Editing an antibody Fv against acyl carrier protein

The target is acyl carrier protein from Bacillota: MTKMIKSEQIVEIIEEVIGVKIDDYSMKPMSKGLDSLAILKLVTFFEDRFGIEIDDEDLTAENMSSVNAIINMVKKYDSEE

The starting binder has a heavy and a light chain: VH: EVQLQQSGPELVQPGASVKISCKTSGYKFTHYKMHWVKQSHGKSLEWIGGIGTKRETTSYKQSFKDKATLTVDKSSSTAYMELNSLTSEDSAVYYCATGRFDYWGQGTLVTVSA VL: DILLTQSPAILSVSPGERVSFSCRASQSISNSLHWFQQRINGSPRLLIEYLYGSASGIPSRFSGSGSGTDFTLTINSVESEDIADYYCQQVHGQIRTFGSGTKLEIK

A model of the two together, with the target as the first chain:
């Protein structure tokens, strides 16, 4: 059985990377410090925490456009039937 | 549902090599890393190393860097571990486990005969 | 490498008793600690991930606690099916380390 990846866990990692408390999941992290280098750090943290490999094809501006978009991208890898 | 099916037991001579398979089903193989773990009789678990199943990048515990080689075949959703230059100290049960350690294979017994 | 020290090597308790397993890390690993159960002839089974997170299907009598370097797995009321070896594992960074294990015996 696969453990579910929780939205709260994803948000905590985003907060750690950009140094900003997140109360509104529609906020735009790229306007609050999520630059190209921070995105690479964020992906490394997700992969280490959740034991996954995020495809480079998922690292798009659209998927990084809001906290919700990041959550949805990461939950793609939470494959339980 | 999720299954990690390992190859069967191996009885081998000292100095030989063995390649253990771990065939997966029930999840997307390239989404999760794969780890390998050694357990000698009556002893603790030892992490050998892990492999990214998409990028095929490996990490190894220092003591296994010259002993084990981790590979994958994406087309068959199968991970492999090859152990070289076998000695009696390599006799153990070897497990594969998914990157969250939530699914484990049944184990493969390797016995290196005297 | 980060060393994990489990103590004691053997715990012997009566059915229904509360039991605690100790795991000490050689350096702070934050909450990056897992607990596993391994019954005789079985594969390891994940019990607790990241210190507090119960794995799917794990009975509520199992819980994790601790901080930084000192970690505890607790069984509130031990049942006969809990006879097993118990291991901690650190997942801080890329290298993984297991503790030496604690054997649970039921009197």
């Amino acid at each position: 059985m696969t453990k579910m990846i929780k939205s709260e866990q994803i948000v905590e990692i985003i907060e750690e990377v950009i140094g900003v408390k997140i109360d509104d999941y529609s906020m735009k992290p790229m306007s609050k410090g999520l630059d190209s280098l921070a995105i690479l750090k964020l992906v490394t943290f997700f992969e280490d925490r959740f034991g996954i490999e995020i495809d480079d094809e998922d690292l798009t501006a659209e998927n990084m456009s809001s906290v919700n978009a990041i959550i949805n991208m990461v939950k793609k890898y939470d494959s339980e039937e | 549902e999720v299954q990690l099916q390992q190859s069967g037991p191996e009885l081998v001579q000292p100095g030989a090599s063995v390649k253990i398979s771990c065939k997966t089903s029930g999840y997307k193989f390239t989404h999760y890393k794969m780890h390998w773990v050694k357990q000698s009789h009556g002893k603790s678990l030892e992490w050998i190393g892990g492999i990214g199943t998409k990028r095929e990048t490996t990490s190894y515990k220092q003591s296994f860097k010259d002993k084990a080689t981790l590979t994958v075949d994406k087309s068959s959703s199968t991970a492999y571990m090859e152990l070289n230059s076998l000695t009696s100290e390599d006799s153990a049960v070897y497990y594969c486990a998914t990157g969250r350690f939530d699914y484990w294979g049944q184990g493969t017994l390797v016995t290196v005969s005297a | 490498d980060i060393l994990l020290t489990q103590s004691p090597a053997i715990l012997s308790v009566s059915p229904g008793e509360r039991v605690s397993f100790s795991c000490r890390a050689s350096q702070s690993i934050s909450n990056s600690l897992h607990w596993f159960q391994q019954r005789i002839n079985g594969s390891p089974r994940l019990l607790i991930e990241y210190l507090y997170g119960s794995a799917s299907g794990i009975p509520s009598r199992f819980s994790g606690s601790g901080s930084g370097t000192d970690f505890t797995l607790t069984i509130n009321s031990v049942e006969s099916e809990d006879i097993a070896d118990y291991y901690c594992q650190q997942v801080h960074g890329q290298i993984r380390t297991f503790g030496s294990g604690t054997k649970l015996e039921i009197k």

The site centres on target residues 47 to 55, where acidic side chains flank Arg49, Phe50, Gly51 and Ile52. Heavy CDR-H1 and CDR-H2 lie along this stretch, while CDR-H3 reaches toward the target's N-terminus. Numbering is sequential along each chain and follows no antibody scheme.

All structures and binding outcomes here are computed predictions, and none is an experimental measurement. Each round edits the template, meaning the best design so far, and is judged against it.

Round 1 makes light p.Tyr50Ile in CDR-L2, where the tyrosine rests against target Arg49 and hydrogen bonds to its backbone. What is the expected binding outcome? Likely comparable to the template, which stays. Isoleucine makes no lasting contact, so the tyrosine's hold on Arg49 seems to contribute little.

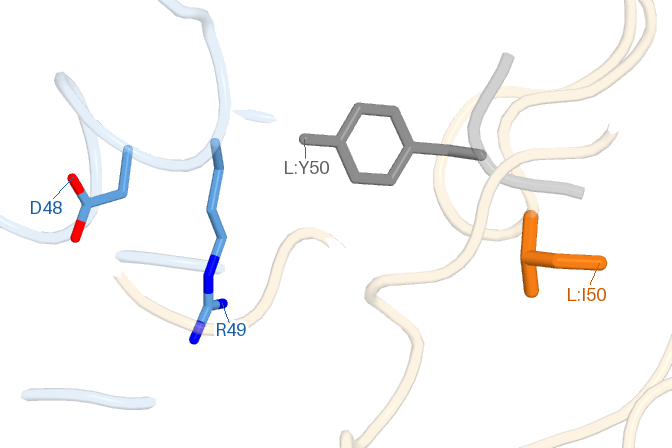
Light p.Tyr50Ile is shown near target Asp48 and Arg49, with the old side chain gray, the new one orange and target residues blue. Throughout, dashed lines are the polar contacts of just the one model drawn; the text follows the consensus of the predictions, so the two can differ.

Round 2 makes heavy p.Lys33Leu/p.Gly52Arg. Lys33, in CDR-H1, forms a salt bridge with target Asp48, lies against Gly51 and Glu53, and shares a backbone hydrogen bond with Gly51. Gly52, in CDR-H2, only grazes target Glu53. How would these edits change the interaction? They are predicted to strengthen it, and this design becomes the template.

Leu33 keeps the backbone bond and nestles against target Gly51 and Ile52. Arg52 bridges to both Glu47 and Asp48 and leans on Glu53. Elsewhere, heavy Arg55 gains a salt bridge to target Asp56, and heavy Arg100 gains one to Asp78. Arginine plausibly takes over the lysine's charge pairing while leucine covers a nonpolar patch, though neither edit is tested alone.

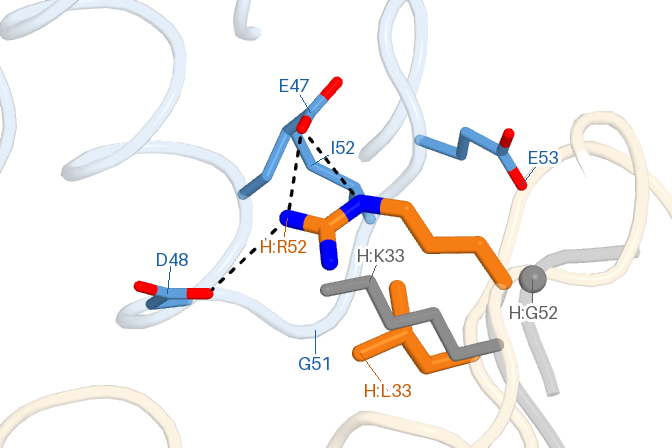
Heavy p.Lys33Leu/p.Gly52Arg is shown with target Glu47, Asp48, Gly51, Ile52 and Glu53.

Round 3 makes heavy p.Lys28Tyr/light p.Ser56Leu. Lys28, in CDR-H1, has no stable contact, and Ser56, in CDR-L2, just brushes target Thr2. Does the binder become less sticky in the model? Yes, less sticky, so the template stays. Tyr28 meets target Glu81 and Leu56 meets Met1 and Thr2, while heavy Tyr103 loses its packing on Met1. The target's chain ends may be too mobile to reward extra bulk, and removing a lysine may cost attraction to this acidic protein.

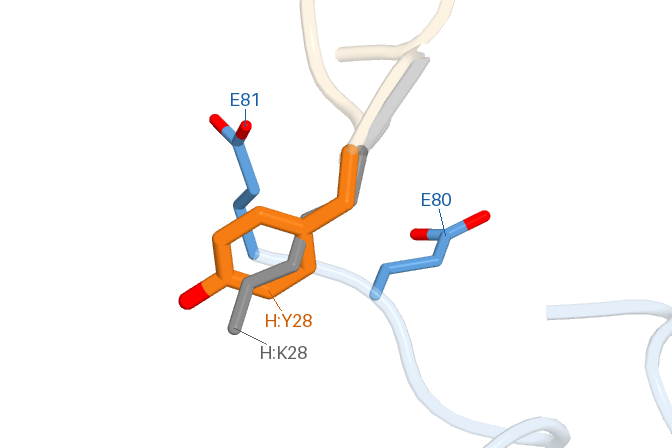
Heavy p.Lys28Tyr is shown with target Glu80 and Glu81.

Round 4 makes heavy p.Gly26Tyr, at a CDR-H1 glycine that scarcely reaches target Glu81. Gain, loss or no change? A predicted loss, and the edit is dropped. Tyr26 lies against target Glu80, but heavy Arg55 loses its salt bridge to Asp56. Glycine may permit a loop shape that tyrosine strains, with little return from touching the acidic tail.

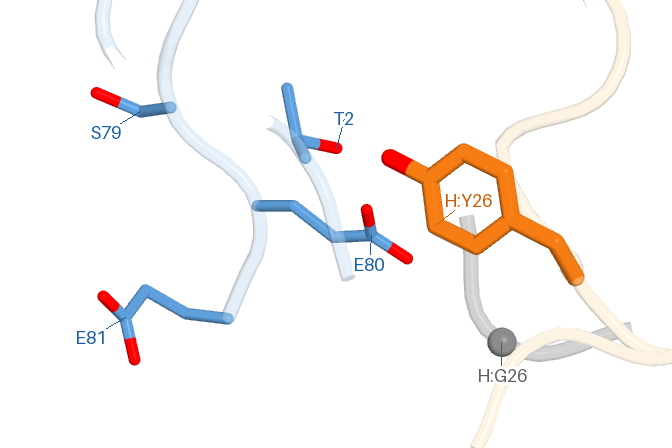
Heavy p.Gly26Tyr is shown with target Thr2, Ser79, Glu80 and Glu81.

Round 5 makes heavy p.Lys54Leu/light p.Glu49Arg. Lys54, in CDR-H2, pairs with target Asp55 and hydrogen bonds through its backbone to Glu53. Light Glu49, a framework residue, touches target Met4. What is the expected affinity change? A decrease, so neither edit is kept. Leu54 retains the backbone bond and packs against Glu53, and light Arg49 still touches Met4. The lost salt bridge to Asp55 is a likely cost, although the light edit may share the blame.

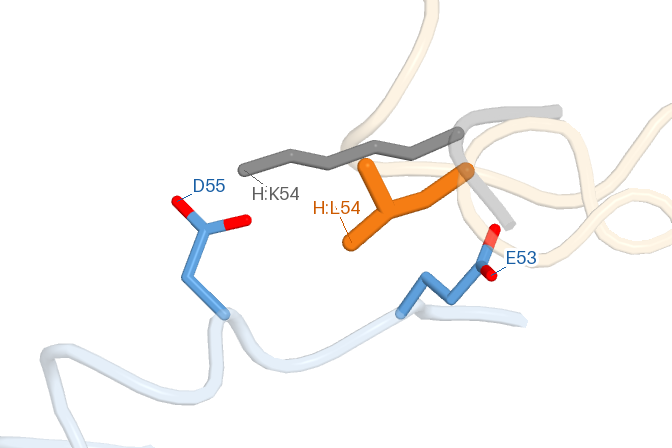
Heavy p.Lys54Leu is shown with target Glu53 and Asp55.

Round 6 makes light p.His92Tyr in CDR-L3, where the histidine has no consistent target contact. Does this reduce binding? No, it is predicted to increase it, and Tyr92 joins the template. The tyrosine hydrogen bonds to target Glu16, packs against Arg49 and also bonds to Arg49 through its own backbone. As a single edit it earns the credit, probably because its longer ring can cover the arginine while the hydroxyl reaches the carboxylate.

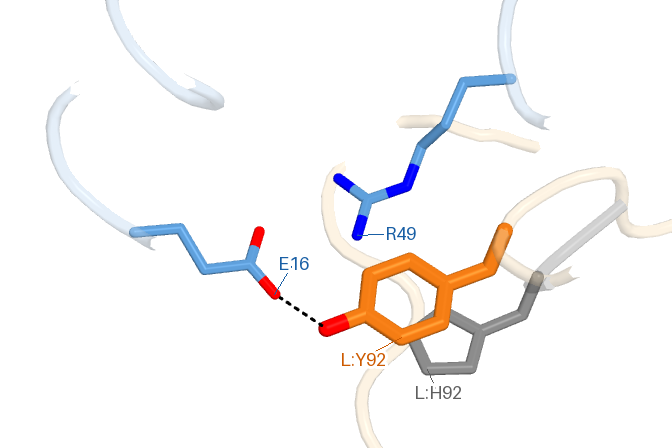
Light p.His92Tyr is shown with target Glu16 and Arg49.

Round 7 makes heavy p.Arg52Asn/p.Arg100Met. Arg52 pairs with target Glu47 and Asp48 and rests on Glu53. Arg100, in CDR-H3, touches target Met4 and holds Asp78 by a salt bridge and a bond to its backbone. What is the expected outcome relative to the template? Likely much impaired, and the template stands. The model finds no reliable pose, so new contacts cannot be read. Removing two positive charges from acidic partners is a plausible cause.

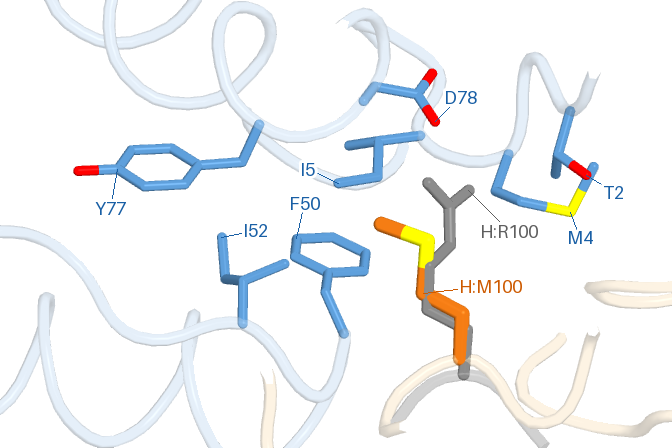
Heavy p.Arg100Met is shown with target residues including Met4, Phe50, Tyr77 and Asp78.

Round 8 makes heavy p.Leu33Ile/p.Thr53Val. Leu33 sits against target Gly51 and Ile52, and Thr53, in CDR-H2, bonds through its backbone to target Glu53. How would the pair change the interaction? The model says it would weaken it, so both are discarded. The backbone bonds at both positions survive, but Ile33 no longer reaches Ile52. Branching closer to the backbone may fit this patch less well, though an effect of the valine cannot be excluded.

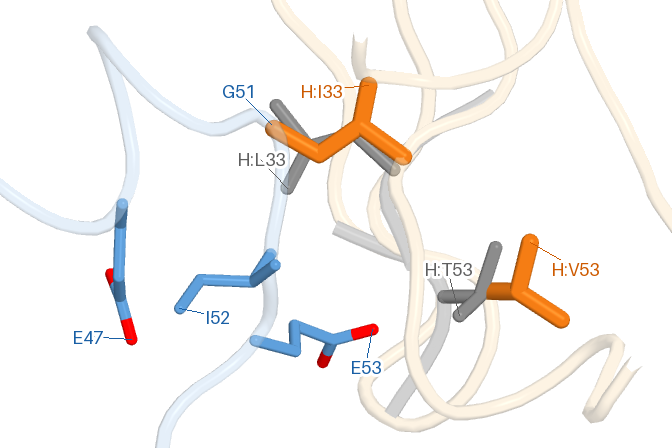
Heavy p.Leu33Ile/p.Thr53Val is shown with target Glu47, Gly51, Ile52 and Glu53.

Round 9 makes heavy p.Leu33Met/light p.Gln94Tyr. Leu33 again starts against target Gly51 and Ile52, while Gln94, in CDR-L3, packs against target Asp48. Is the modelled binder less sticky? Yes, and the template is unchanged. Met33 keeps the Gly51 contacts but misses Ile52, and Tyr94 only skims Asp48. Either loss could matter, and the first hints that shape counts at heavy 33 as well as hydrophobicity.

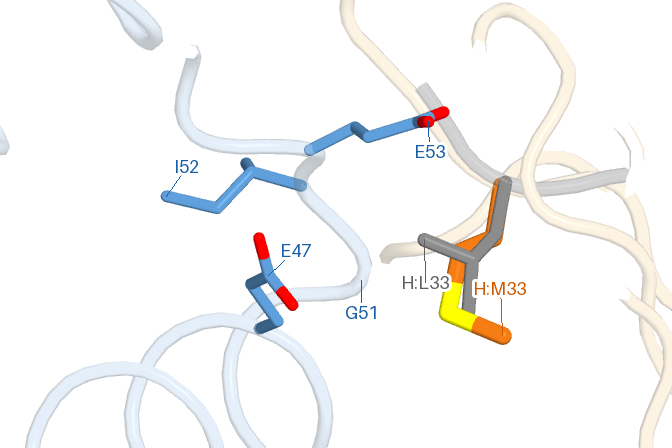
Heavy p.Leu33Met is shown with target Glu47, Gly51, Ile52 and Glu53.

Round 10 makes heavy p.Arg52Gly/p.Arg100Asn, replacing the arginines that pair with target Glu47 and Asp48 and with Asp78, respectively. Gain, loss or no change? A computed loss, so both arginines stay. Gly52 hardly meets target Glu53, and Asn100 hardly meets Phe50. The missing salt bridges probably explain the decline, but the contacts do not show why it is milder than in round 7.

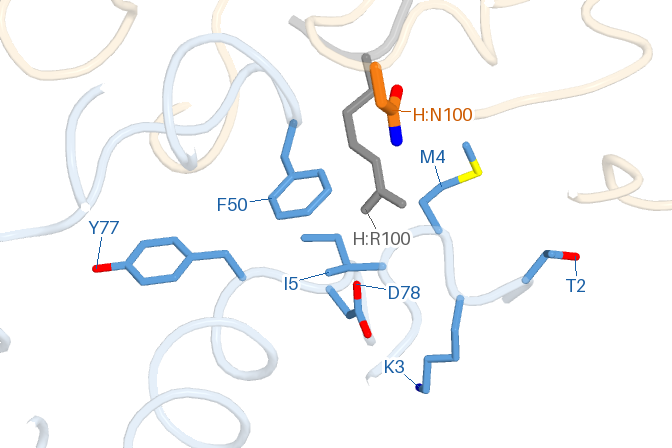
Heavy p.Arg100Asn is shown with target residues including Met4, Phe50, Tyr77 and Asp78.

Round 11 makes heavy p.Gly99Pro/light p.Glu49Arg. Gly99, in CDR-H3, lightly touches target Phe50 and Gly51, and light Glu49 rests on target Met4. What affinity change is expected? A large decrease, and the pair is rejected. No trustworthy pose emerges. Proline may distort or crowd a loop lying close to the target, but the light arginine also featured in round 5's decline, so the cause remains shared or uncertain.

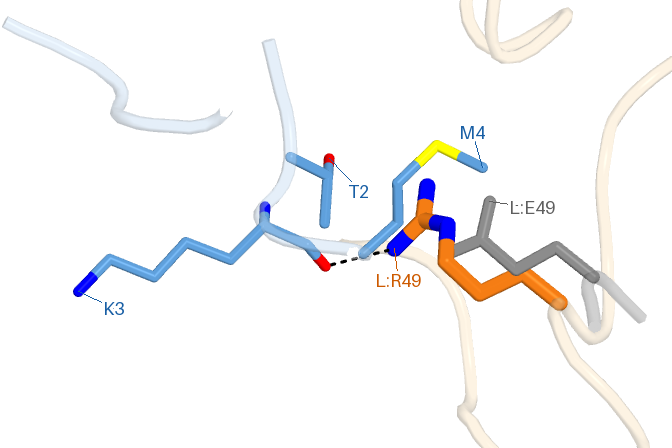
Light p.Glu49Arg is shown with target Thr2, Lys3 and Met4.

Round 12 makes heavy p.Tyr32Phe in CDR-H1, where the tyrosine lies on target Ile52 and hydrogen bonds to the backbone of Tyr77. Does this reduce binding? No, predicted binding holds, and the template keeps its tyrosine. Phe32 preserves the Ile52 packing without the hydrogen bond, and heavy Arg52 loses its bridge to Asp48. The hydroxyl appears dispensable, and so may that one salt bridge be.

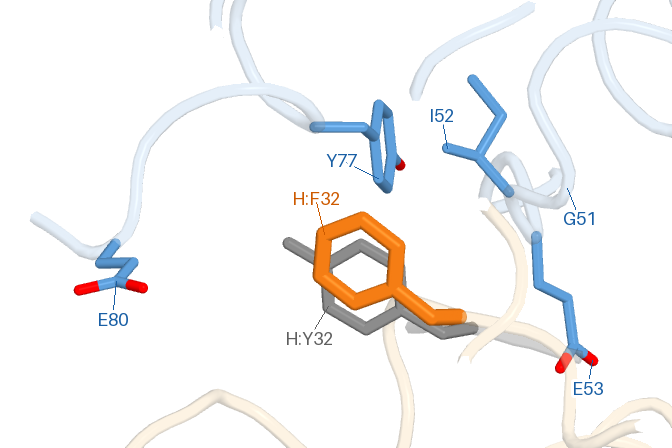
Heavy p.Tyr32Phe is shown with target residues including Ile52 and Tyr77.

Round 13 makes light p.Ser56Thr. In the current template, this serine hydrogen bonds to the backbone of target Met1. How is binding expected to compare? Likely about the same, and the edit is not carried forward. Thr56 trades the bond for contact with target Thr2, suggesting that neither link to the N-terminus matters much.

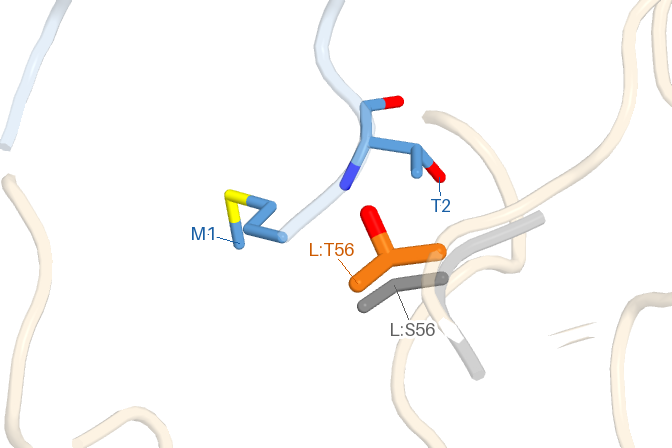
Light p.Ser56Thr is shown with target Met1 and Thr2.

Round 14 makes heavy p.Leu33Asp/light p.Tyr50Trp. Leu33 covers target Gly51 and Ile52. Tyr50 now touches target Met4, Gln9, Arg49 and Phe50, and bonds to the Arg49 backbone. How would these edits change the interaction? They are predicted to weaken it, so the template stays. Asp33 keeps Gly51, loses Ile52 and puts a negative charge near target Glu53. Trp50 gains Ile13 but gives up Met4 and the hydrogen bond. Charge repulsion is a reasonable suspect, though the tryptophan is not tested alone.

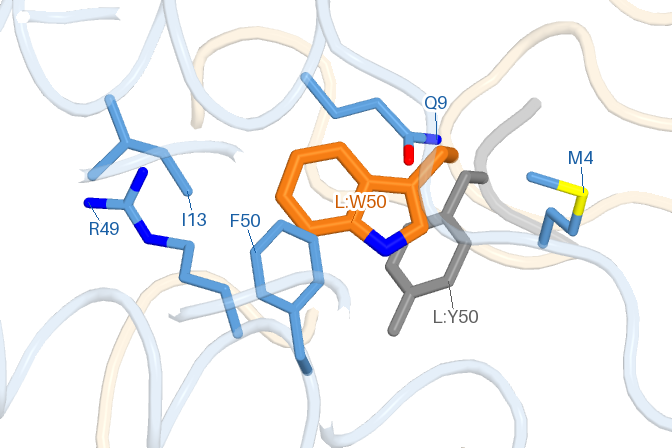
Light p.Tyr50Trp is shown with target Met4, Gln9, Ile13, Arg49 and Phe50.

Round 15 makes light p.Tyr50Thr, replacing that same ring against target Met4, Gln9, Arg49 and Phe50. Does the binder become less sticky? No, it is modelled as about equally sticky, and Tyr50 stays. Threonine makes no persistent contact. Together with round 1, this suggests that a residue can touch many neighbours yet add little net benefit.

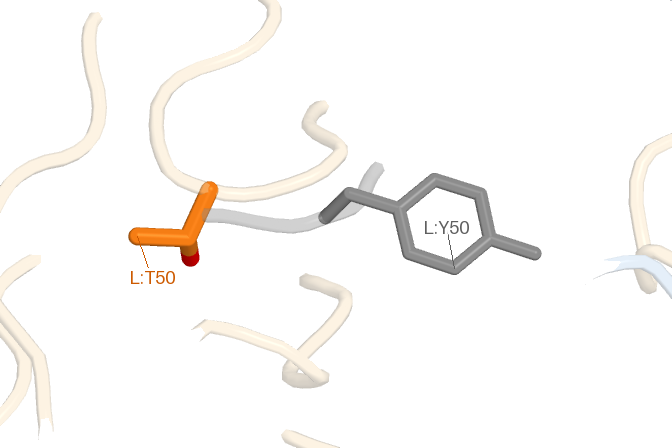
Light p.Tyr50Thr is shown with the old binder laid onto the new pose and no target residue near enough to draw.

Round 16 makes heavy p.Thr53Pro/light p.Gly53Gln. Heavy Thr53 bonds through its backbone to target Glu53, while light Gly53, in CDR-L2, has no regular contact. Gain, loss or no change? A predicted gain, and both edits enter the template.

Gln53 hydrogen bonds to the backbone of target Met4 and lies against Lys6. Pro53, lacking an amide hydrogen, gives up the backbone bond and only brushes Glu53. Heavy Arg52 gains packing on target Glu47, while light Tyr50 loses its packing on Arg49. Glutamine may add an anchor and proline may steady CDR-H2, but their contributions cannot be separated.

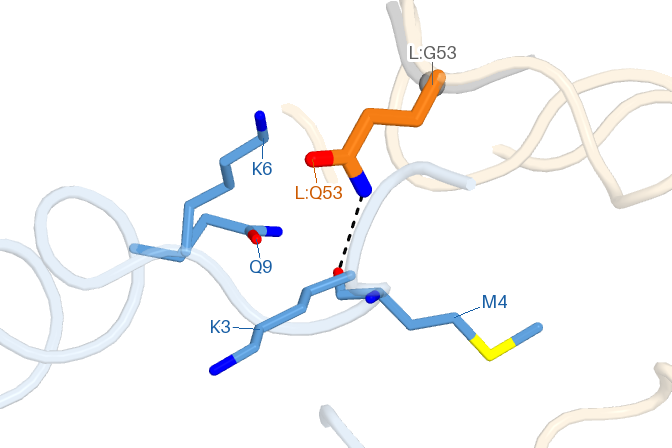
Light p.Gly53Gln is shown with target Lys3, Met4, Lys6 and Gln9.

Round 17 makes heavy p.Arg52Asn/light p.Tyr50Trp. Arg52 bridges to target Glu47 and Asp48 and packs against Glu47 and Glu53. Tyr50 touches target Gln9 and Phe50 and bonds to the Arg49 backbone. What is the expected affinity change? A large decrease, so the template stands. The model cannot place this binder with confidence. Asn52 also featured in round 7's steep drop, which points toward that edit without clearing the tryptophan.

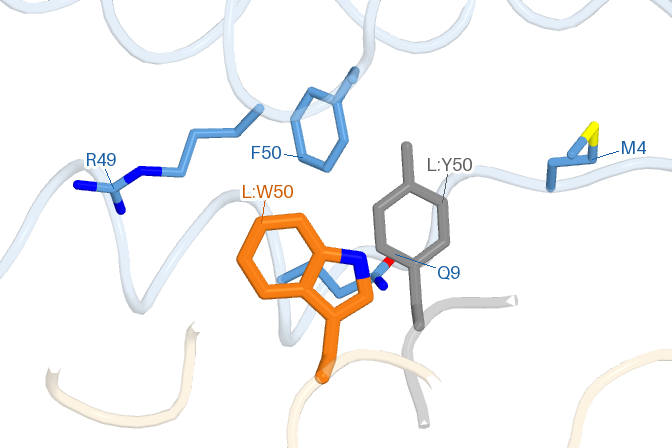
Light p.Tyr50Trp is shown with target Met4, Gln9, Arg49 and Phe50.

The best design overall comes from round 16 and carries heavy p.Lys33Leu/p.Gly52Arg/p.Thr53Pro and light p.Gly53Gln/p.His92Tyr. It is predicted to bind far better than the starting design, with a confidently modelled interface.

Its sequence is: VH: EVQLQQSGPELVQPGASVKISCKTSGYKFTHYLMHWVKQSHGKSLEWIGGIRPKRETTSYKQSFKDKATLTVDKSSSTAYMELNSLTSEDSAVYYCATGRFDYWGQGTLVTVSA VL: DILLTQSPAILSVSPGERVSFSCRASQSISNSLHWFQQRINGSPRLLIEYLYQSASGIPSRFSGSGSGTDFTLTINSVESEDIADYYCQQVYGQIRTFGSGTKLEIK

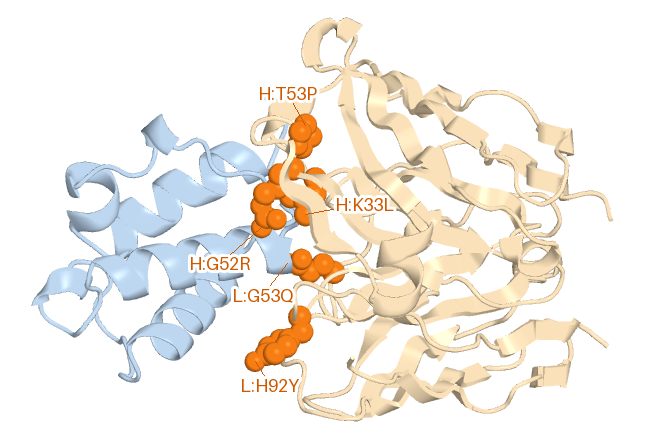
The final complex is shown with the target pale blue, the binder pale orange and side chains that differ from the start as orange spheres.

For this target, the predictions favor long, positive side chains facing the acidic residues: heavy Arg52 at Glu47 and Asp48, heavy Lys54 at Asp55, heavy Arg55 at Glu47, Glu53 and Asp56, and heavy Arg100 at Asp78. Between them, backbone bonds from heavy His31 and Leu33 hold target Glu53 and Gly51, while leucine at heavy 33 and an aromatic ring at heavy 32 cover Ile52.

The clearest single gain is light Tyr92, spanning target Glu16 and Arg49. Light Gln53 and heavy Pro53 are favored as a pair. Light 50 tolerates smaller side chains, and light 56 accepts serine or threonine.

The predictions argue against bulk at heavy 26. With less certainty, because the edits came in pairs, they also discourage neutralizing heavy 52, 54 or 100, replacing heavy Leu33 (especially with an acid), putting proline at heavy 99 or arginine at light 49, and aiming large hydrophobic groups at the target's chain ends.